Side-chain replacements in a nanobody directed at a STAS/SEC14 domain protein

The target was a STAS/SEC14 domain-containing protein from Oceanospirillaceae, possibly a single domain of it: MAYSVVKDGEGIISVTYKDKVDLAERYSAVSDACKHIDDIAAVRLLIDVREVVVNMTLNEQKTFGNFLANKYELSEAKVAVLHKSDNNPNQAIDTYAYMQGYHLVEFTDPGEARLWLKGAIA

The starting binder was a nanobody of 121 residues: QVQLVESGGGLVQAGGSLRLSCAASGFTGSVWRMEWYRQAPGKEREGLRYIYSDGHGTRYADSVKGRFTISRDNAKNTVYLQMNSLKPEDTAVYYCNVIVVADDDTLSFYWGQGTQVTVSA

This is the structural model for those sequences.
């Protein structure tokens, strides 16, 4: 049950979830991503959920969404969520987070998501 | 029971316009997010654009950028998709999807039955 976290040469922190992912693994992924942050005002986060199977109750998804919205290190983050064109498995998490001011943007194209994160498109 | 009533589809010539509507009723709570999808024959379903109750939405899909506009009327719990400069490639079944947030913050997801849009050359 896996996630990976990498910061690339352009400074984008990419979190990739794959297969079954539970709440504890979600918390762990955020903790690992935050270790890459040098400047809270310049955080650019790519969340890849294209291959995830959510292993969380709706209440756990709510808890995680609220956690994201209240995470100090992510308070100024530019956040792209990358999902397959037919379904966003992260949709409940994304909804709860957005309701609390975590204004993520959803994408289906990885190139567009990265351009947006770099400020090359609006 | 929750109902999504989609309307405004039909046959139109290329270059024409259509306005789709989807009215949500029969729910308890508030309609937080409303979204349009489409599915052309032999293709995967494609999310077009969504809009939250605060009026903010995300980016349009590249294939419809600049041509389609989403809006909503919160008093009527209705979402609209204004489709301009229609192309034969826009021929598809268009689906409404809504997220309802109950008083206890429970999320419920509802899909409409779809409305056919056919764009002739």
């Amino acid at each position: 049950m896996a996630y990976s976290v990498v910061k690339d040469g352009e400074g984008i922190i990419s979190v990739t979830y794959k297969d079954k992912v539970d709440l504890a693994e979600r918390y762990s992924a955020v903790s690992d991503a935050c270790k890459h942050i040098d400047d809270i005002a310049a955080v650019r986060l790519l969340i890849d959920v294209r291959e995830v199977v959510v292993n969380m109750t709706l209440n756990e998804q709510k808890t995680f969404g609220n956690f994201l919205a209240n995470k100090y290190e992510l308070s100024e983050a530019k956040v792209a969520v990358l999902h397959k064109s037919d379904n966003n498995p992260n949709q409940a998490i994304d909804t709860y987070a957005y309701m609390q001011g975590y204004h993520l943007v959803e994408f289906t194209d990885p190139g567009e998501a990265r351009l947006w994160l770099k400020g090359a498109i609006a | 029971q929750v109902q999504l009533v989609e309307s405004g589809g039909g046959l139109v010539q290329a270059g024409g316009s259509l306005r789709l509507s989807c009215a949500a009723s029969g729910f308890t709570g508030s309609v937080w997010r409303m979204e349009w999808y489409r599915q052309a024959p032999g293709k995967e379903r494609e999310g077009l654009r969504y809009i939250y109750s605060d009026g903010h939405g995300t980016r349009y899909a590249d294939s419809v950028k600049g041509r389609f506009t989403i809006s909503r009327d919160n008093a009527k719990n209705t979402v609209y998709l204004q489709m301009n400069s229609l192309k034969p490639e826009d021929t598809a079944v268009y689906y409404c999807n809504v997220i309802v947030v109950a008083d206890d913050d429970t999320l419920s997801f509802y899909w409409g039955q779809g409305t056919q849009v056919t764009v002739s050359a």

The site on the target included a helix bearing Gln91, Ala92, Thr95, Tyr96, Tyr98 and Met99, a strand from Val105 to Phe107, and a loop containing Ser85 and Asp86. The binder's CDR3 lay along the helix, CDR2 reached both helix and strand, and the framework met the loop. Arg33 of CDR1 formed a salt bridge with target Glu106.

All structures and binding effects described here were inferred by computation, and none was observed in an experiment. Residues are numbered sequentially along each chain, without an antibody numbering scheme. Each trial made replacements in the best binder so far, called the parent, and was judged against it.

Trial 1 combined Y52D/V101D. Tyr52 in CDR2 had rested against target Tyr98, and Val101 in CDR3 against target Met99. The pair was strongly disfavored by the calculation, which found no reliable binding arrangement. Burying carboxylates against these largely nonpolar side chains was probably costly, although the two effects could not be separated.

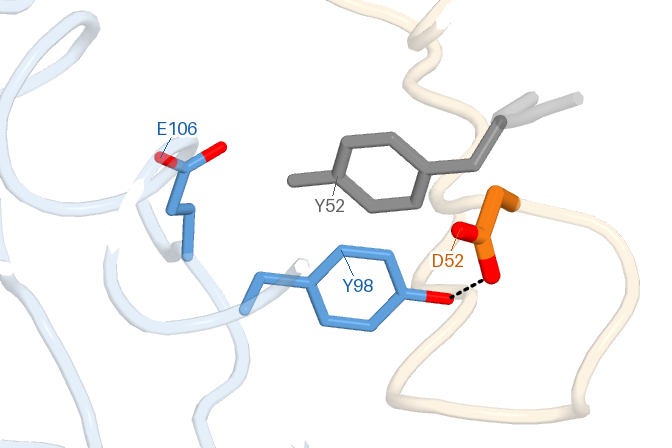
Y52D is shown with target Tyr98 and Glu106, with the old side chain gray, the new one orange and target residues blue. Here and below, any dashes link polar atoms that lie close in one sampled model; the text follows the consensus of the predictions, so the two can differ.

Trial 2 introduced D105Y/T106Y in CDR3. Asp105 had formed a salt bridge with target Lys62 and a backbone hydrogen bond to target Tyr96, while Thr106 only grazed target Leu58 and Tyr96. The change was predicted to be neutral and was not kept. Tyr105 preserved the hydrogen bond and lay against target Lys62 and Met99, perhaps compensating for the lost salt bridge. Tyr106 remained peripheral.

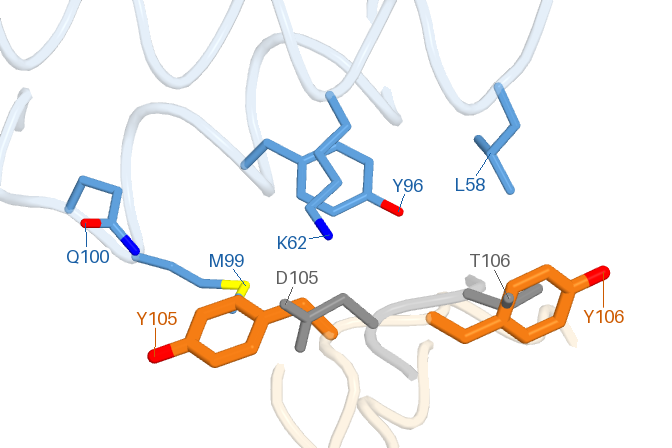
D105Y/T106Y is shown with target Leu58, Lys62, Tyr96 and Met99.

In trial 3, D104H replaced a CDR3 residue that had only brushed target Lys62. Predicted affinity was essentially unchanged, and the parent stood. His104 made a backbone hydrogen bond to that lysine, an interaction that requires no particular side chain.

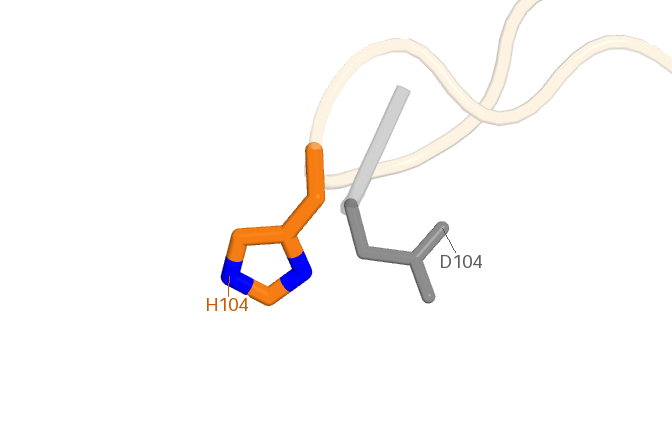
D104H is shown with no target residue near enough to be drawn.

Trial 4 tested I99P, where the CDR3 isoleucine had leaned on target Gln91. This too was predicted to be neutral and was set aside. Proline made only slight contact with target Gln91 and Thr95, but new interactions elsewhere, including a hydrogen bond from binder Asn97 to target Gln91, may have offset the loss.

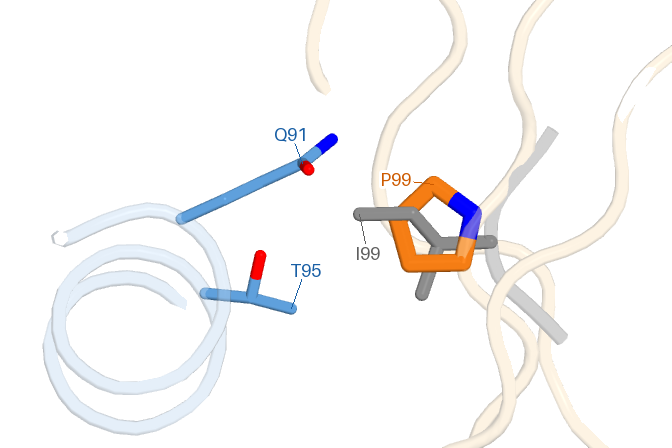
I99P is shown with target Gln91 and Thr95.

Trial 5 made two replacements in CDR2, Y50I/Y52T. The tyrosines had lain against target Glu106 and Tyr98, respectively. The pair was expected to reduce affinity. Ile50 and Thr52 scarcely reached those partners, which suggested that shorter, branched side chains could not fill the space of the rings. Binder Glu35 gained a hydrogen bond to target Gln91, apparently without making up the difference.

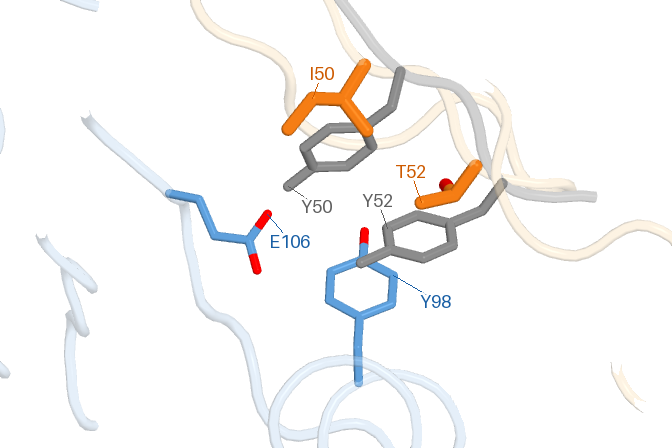
Y50I/Y52T is shown with target Tyr98 and Glu106.

Trial 6 paired S30G/Y52W. Ser30 in CDR1 had no persistent contact with the target, and Tyr52 touched target Tyr98. The pair was predicted to boost binding, and this design became the parent. Trp52 spread across target Asp94, Thr95 and Tyr98, while Gly30 stayed clear of the interface. Binder Asp54 also settled against target Tyr98, and binder Glu35 hydrogen-bonded to target Gln91. Broader coverage of the helix by the indole ring was a plausible explanation, but neither replacement was tested alone.

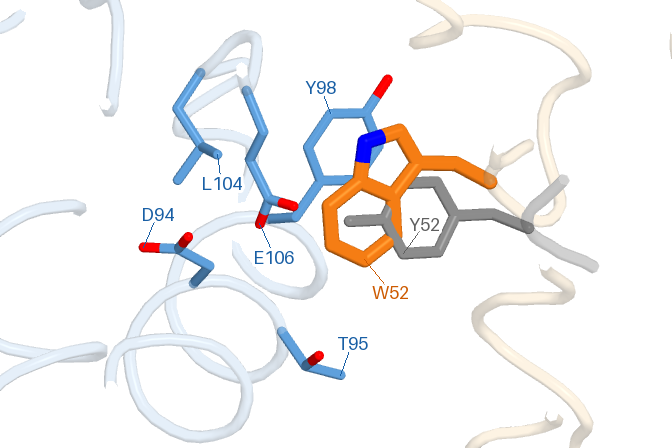
Y52W is shown with target Asp94, Thr95 and Tyr98.

Trial 7 combined Y50A/I99P. In the new parent, Tyr50 lay against target Glu106 and hydrogen-bonded to its backbone, while Ile99 still met target Gln91. Predicted affinity decreased. Ala50 had no lasting target contact, Pro99 only skimmed the helix, and binder Trp52 lost touch with target Asp94. Since I99P had been neutral in the earlier parent, removal of the tyrosine was the likelier cause.

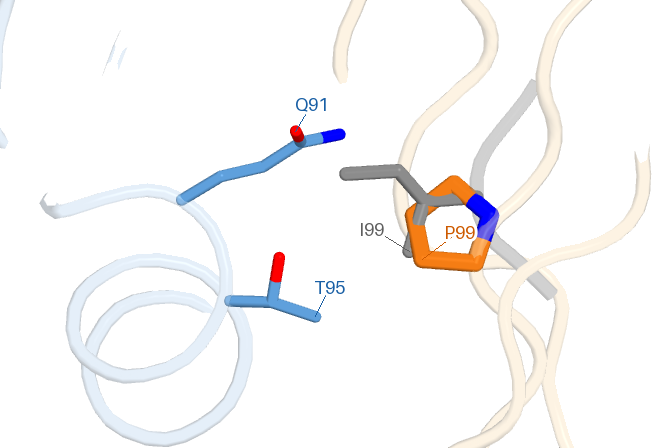
I99P is shown with target Gln91 and Thr95.

In trial 8, V101E replaced the valine adjoining target Met99. The replacement was predicted to be deleterious. Glu101 hardly touched the methionine, and binder Trp52 again parted from target Asp94. As with the aspartate in trial 1, a charged group seemed poorly suited to a neighbor that could not repay the cost of shedding water.

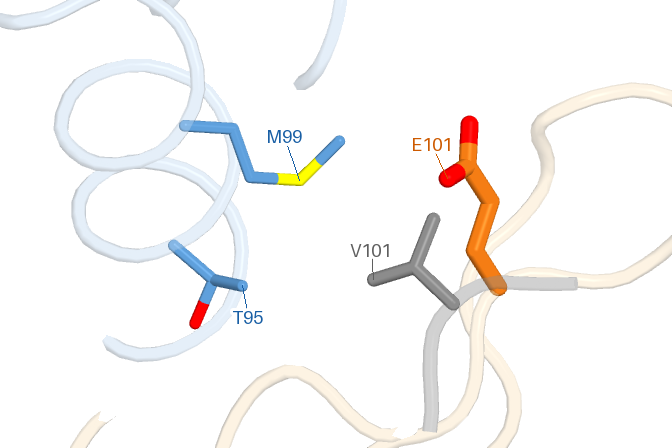
V101E is shown with target Thr95 and Met99.

Trial 9 introduced R49T/W52Y. Framework Arg49 had no regular target partner, whereas Trp52 covered target Asp94, Thr95 and Tyr98. The calculation showed no appreciable preference, so the parent was retained. Thr49 stayed out of contact, Tyr52 held target Thr95 and Tyr98, and binder Asn97 gained a hydrogen bond to target Gln91. Either aromatic ring thus appeared workable at position 52, a reason for caution in crediting tryptophan alone for trial 6.

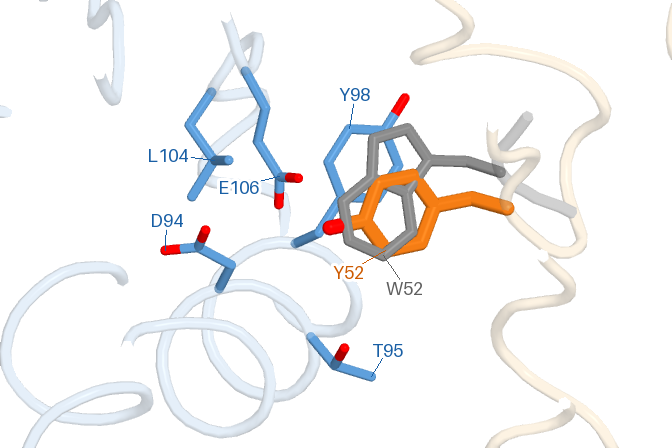
W52Y is shown with target Asp94, Thr95 and Tyr98.

Trial 10 examined Y50K, exchanging the ring that contacted target Glu106 for a flexible cation. It was predicted to diminish binding. Lys50 formed a salt bridge with target Glu106 and a hydrogen bond to target His83, but the tyrosine's packing and its bond to the target backbone disappeared. Binder Arg45 also lost its hydrogen bond to the backbone of target Asp86, and binder Trp52 its contact with target Asp94. Charge complementarity apparently could not substitute for the fit of the ring.

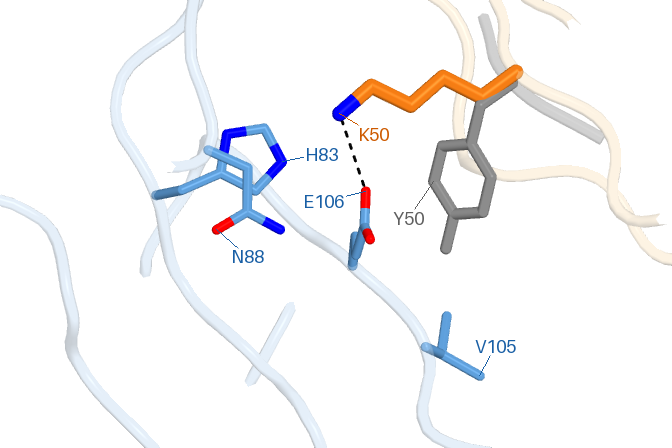
Y50K is shown with target His83 and Glu106.

Trial 11 applied Y50R/W52V, replacing both the tyrosine at target Glu106 and the tryptophan on the target helix. Predicted affinity decreased sharply. No dependable complex emerged, so new contacts could not be assigned. As in trial 5, losing both rings probably deprived CDR2 of much of its support.

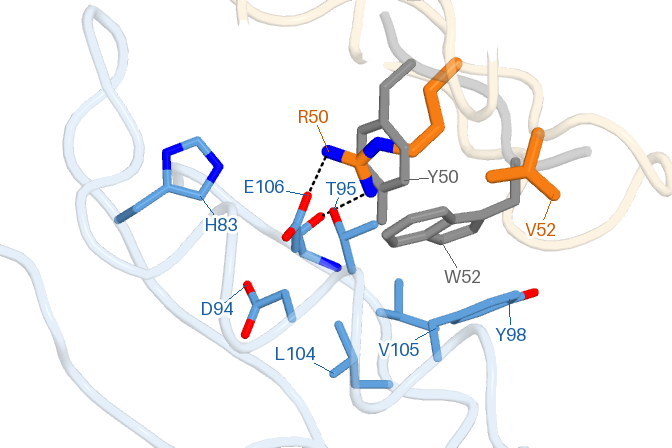
Y50R/W52V is shown with target Asp94, Thr95, Tyr98 and Glu106.

In trial 12, D54T changed a CDR2 residue that both touched and hydrogen-bonded to target Tyr98. The replacement was disfavored by the calculation. Thr54 maintained both interactions, so the contacts did not explain the result.

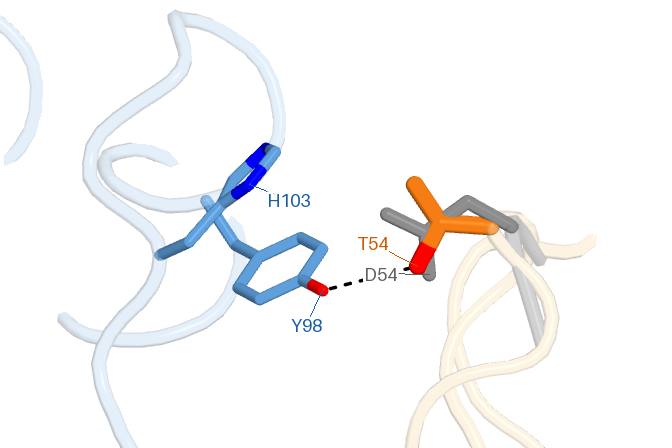
D54T is shown with target Tyr98 and His103.

Trial 13 tested Y50W, enlarging the ring whose tyrosine form was hydrogen-bonded to the backbone of target Glu106. This was expected to reduce affinity. Trp50 still lay against the glutamate but lacked the hydrogen bond, and binder Arg45 lost its bond to target Asp86. Aromatic character alone seemed insufficient, and the size and hydroxyl group of tyrosine probably both mattered.

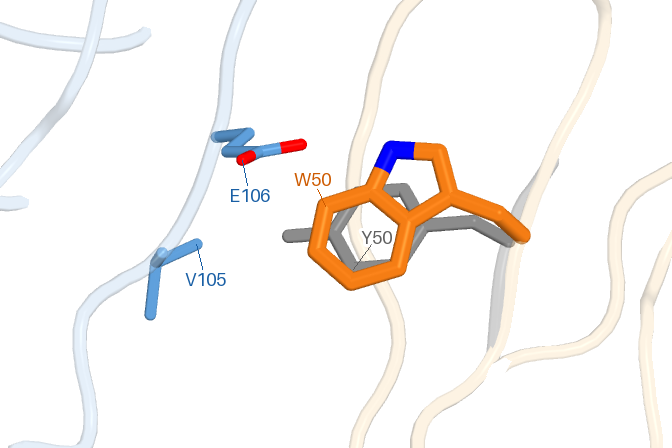
Y50W is shown with target Val105 and Glu106.

Trial 14 made the single replacement W52N at the contact with target Asp94, Thr95 and Tyr98. It was predicted to be deleterious. Asn52 kept only a marginal contact with target Tyr98. Binder Trp32 gained contacts with the helix, but binder Tyr50 and Glu35 lost hydrogen bonds to the target. A large ring at position 52 may therefore have helped to position the neighboring residues as well.

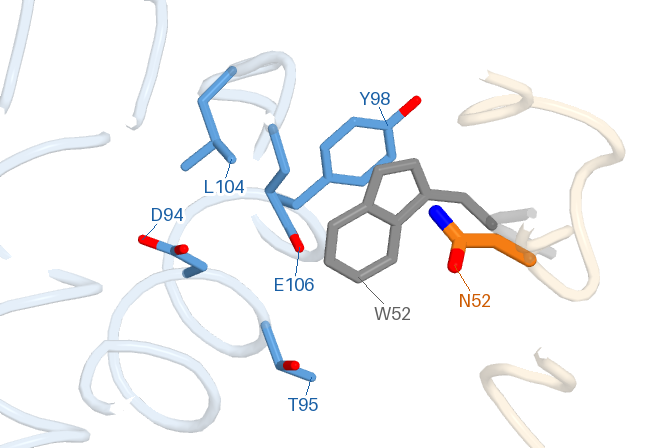
W52N is shown with target Asp94, Thr95 and Tyr98.

In trial 15, L107Q replaced a CDR3 leucine nestled among target Leu58, Ala92, Thr95 and Tyr96. Predicted affinity decreased. Gln107 retained the contacts along that helix and hydrogen-bonded to the backbone of target Ala92, but no longer engaged target Leu58. Binder Trp52 also lost target Asp94. The added bond probably did not pay for placing an amide in a mostly hydrophobic patch.

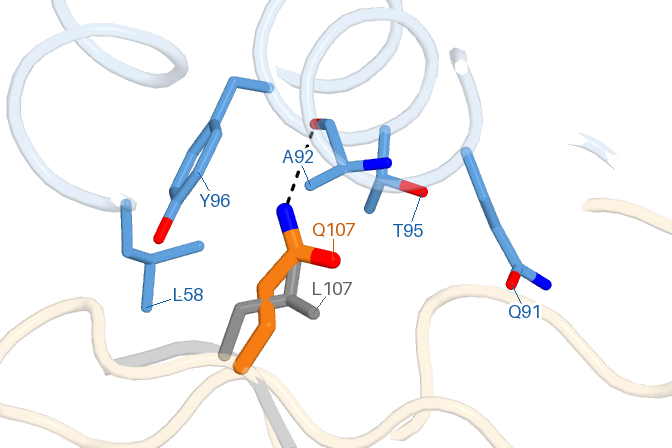
L107Q is shown with target Leu58, Ala92, Thr95 and Tyr96.

Trial 16 combined G30V/I99V. Gly30 had been clear of the target, and Ile99 adjoined target Gln91. The pair was expected to enhance affinity and was carried forward. Val30 remained out of contact, whereas Val99 met both target Gln91 and Thr95. Binder Arg33 came against target Gln91, and binder Asn97 replaced Glu35 as its hydrogen-bond partner. The smaller side chain at position 99 may have allowed a closer fit, although an indirect contribution from Val30 could not be excluded.

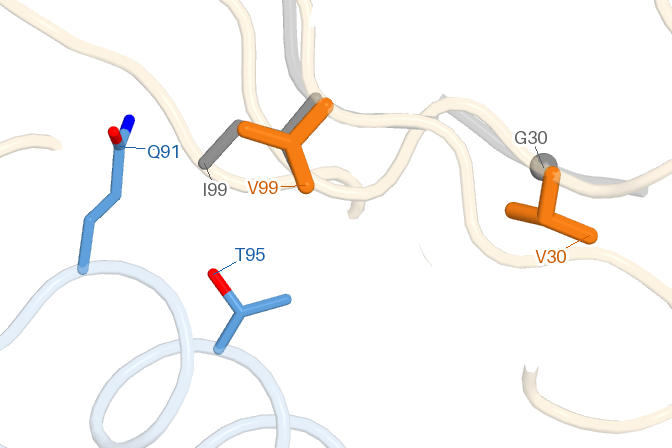
G30V/I99V is shown with target Gln91 and Thr95.

Trial 17 tested F109V, where the CDR3 phenylalanine had rested on target Gln91 and Ala92. The replacement was favored by the calculation and was kept. Val109 made only faint contact with target Gln91. Binder Arg59 shifted its contact from target Ile121 to Val105, and binder Thr58 lost a hydrogen bond to the backbone of target Glu106. Removing bulk may have let the binder settle differently, but the contacts offered no clear explanation.

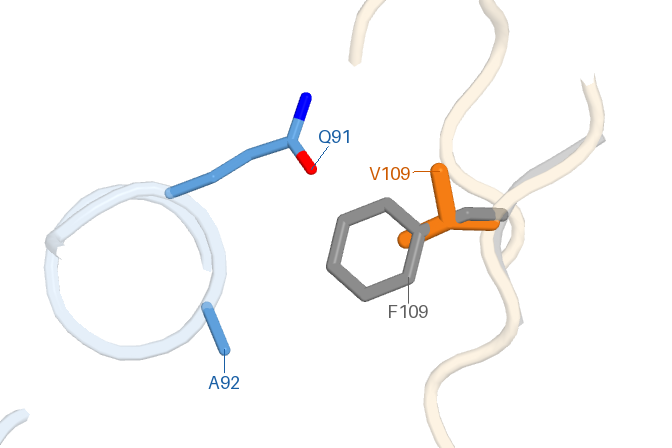
F109V is shown with target Gln91 and Ala92.

The best design overall carried S30V/Y52W/I99V/F109V. It was strongly favored over the starting nanobody by the calculation, and its interface was modelled with confidence.

Its sequence was: QVQLVESGGGLVQAGGSLRLSCAASGFTGVVWRMEWYRQAPGKEREGLRYIWSDGHGTRYADSVKGRFTISRDNAKNTVYLQMNSLKPEDTAVYYCNVVVVADDDTLSVYWGQGTQVTVSA

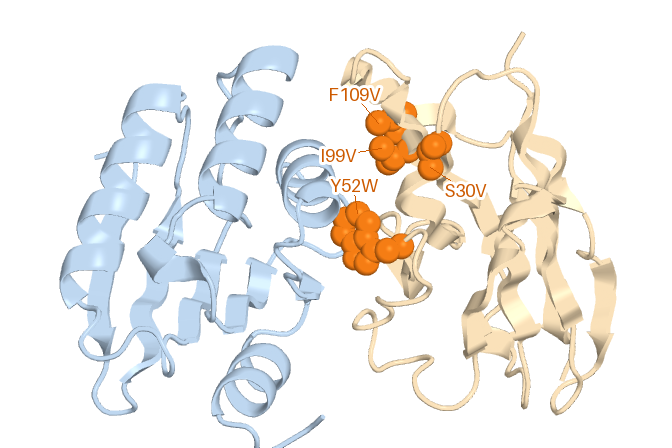
The final complex is shown with the target pale blue, the binder pale orange and the side chains that differ from the start as orange spheres.

For this target, the predictions favored two aromatic supports in the binder's CDR2: tyrosine at position 50, against target Glu106, and tryptophan or tyrosine at 52, over target Thr95 and Tyr98. Aspartate was preferred to threonine at 54. In CDR3, they favored nonpolar side chains along the target helix, with valine at 101 beside target Met99 and leucine at 107 reaching target Leu58 and Tyr96. Near target Gln91, compact valines at 99 and 109 served well, although only the latter was tested alone. Salt bridges from binder Arg33 to target Glu106 and from binder Asp105 to target Lys62 persisted, though the second appeared replaceable.

The predictions argued against every substitute tried for binder Tyr50, small side chains at 52, acidic ones at 101 and a polar amide at 107. A new salt bridge or hydrogen bond was not expected to help when it came at the expense of a well-fitted ring or hydrophobic contact.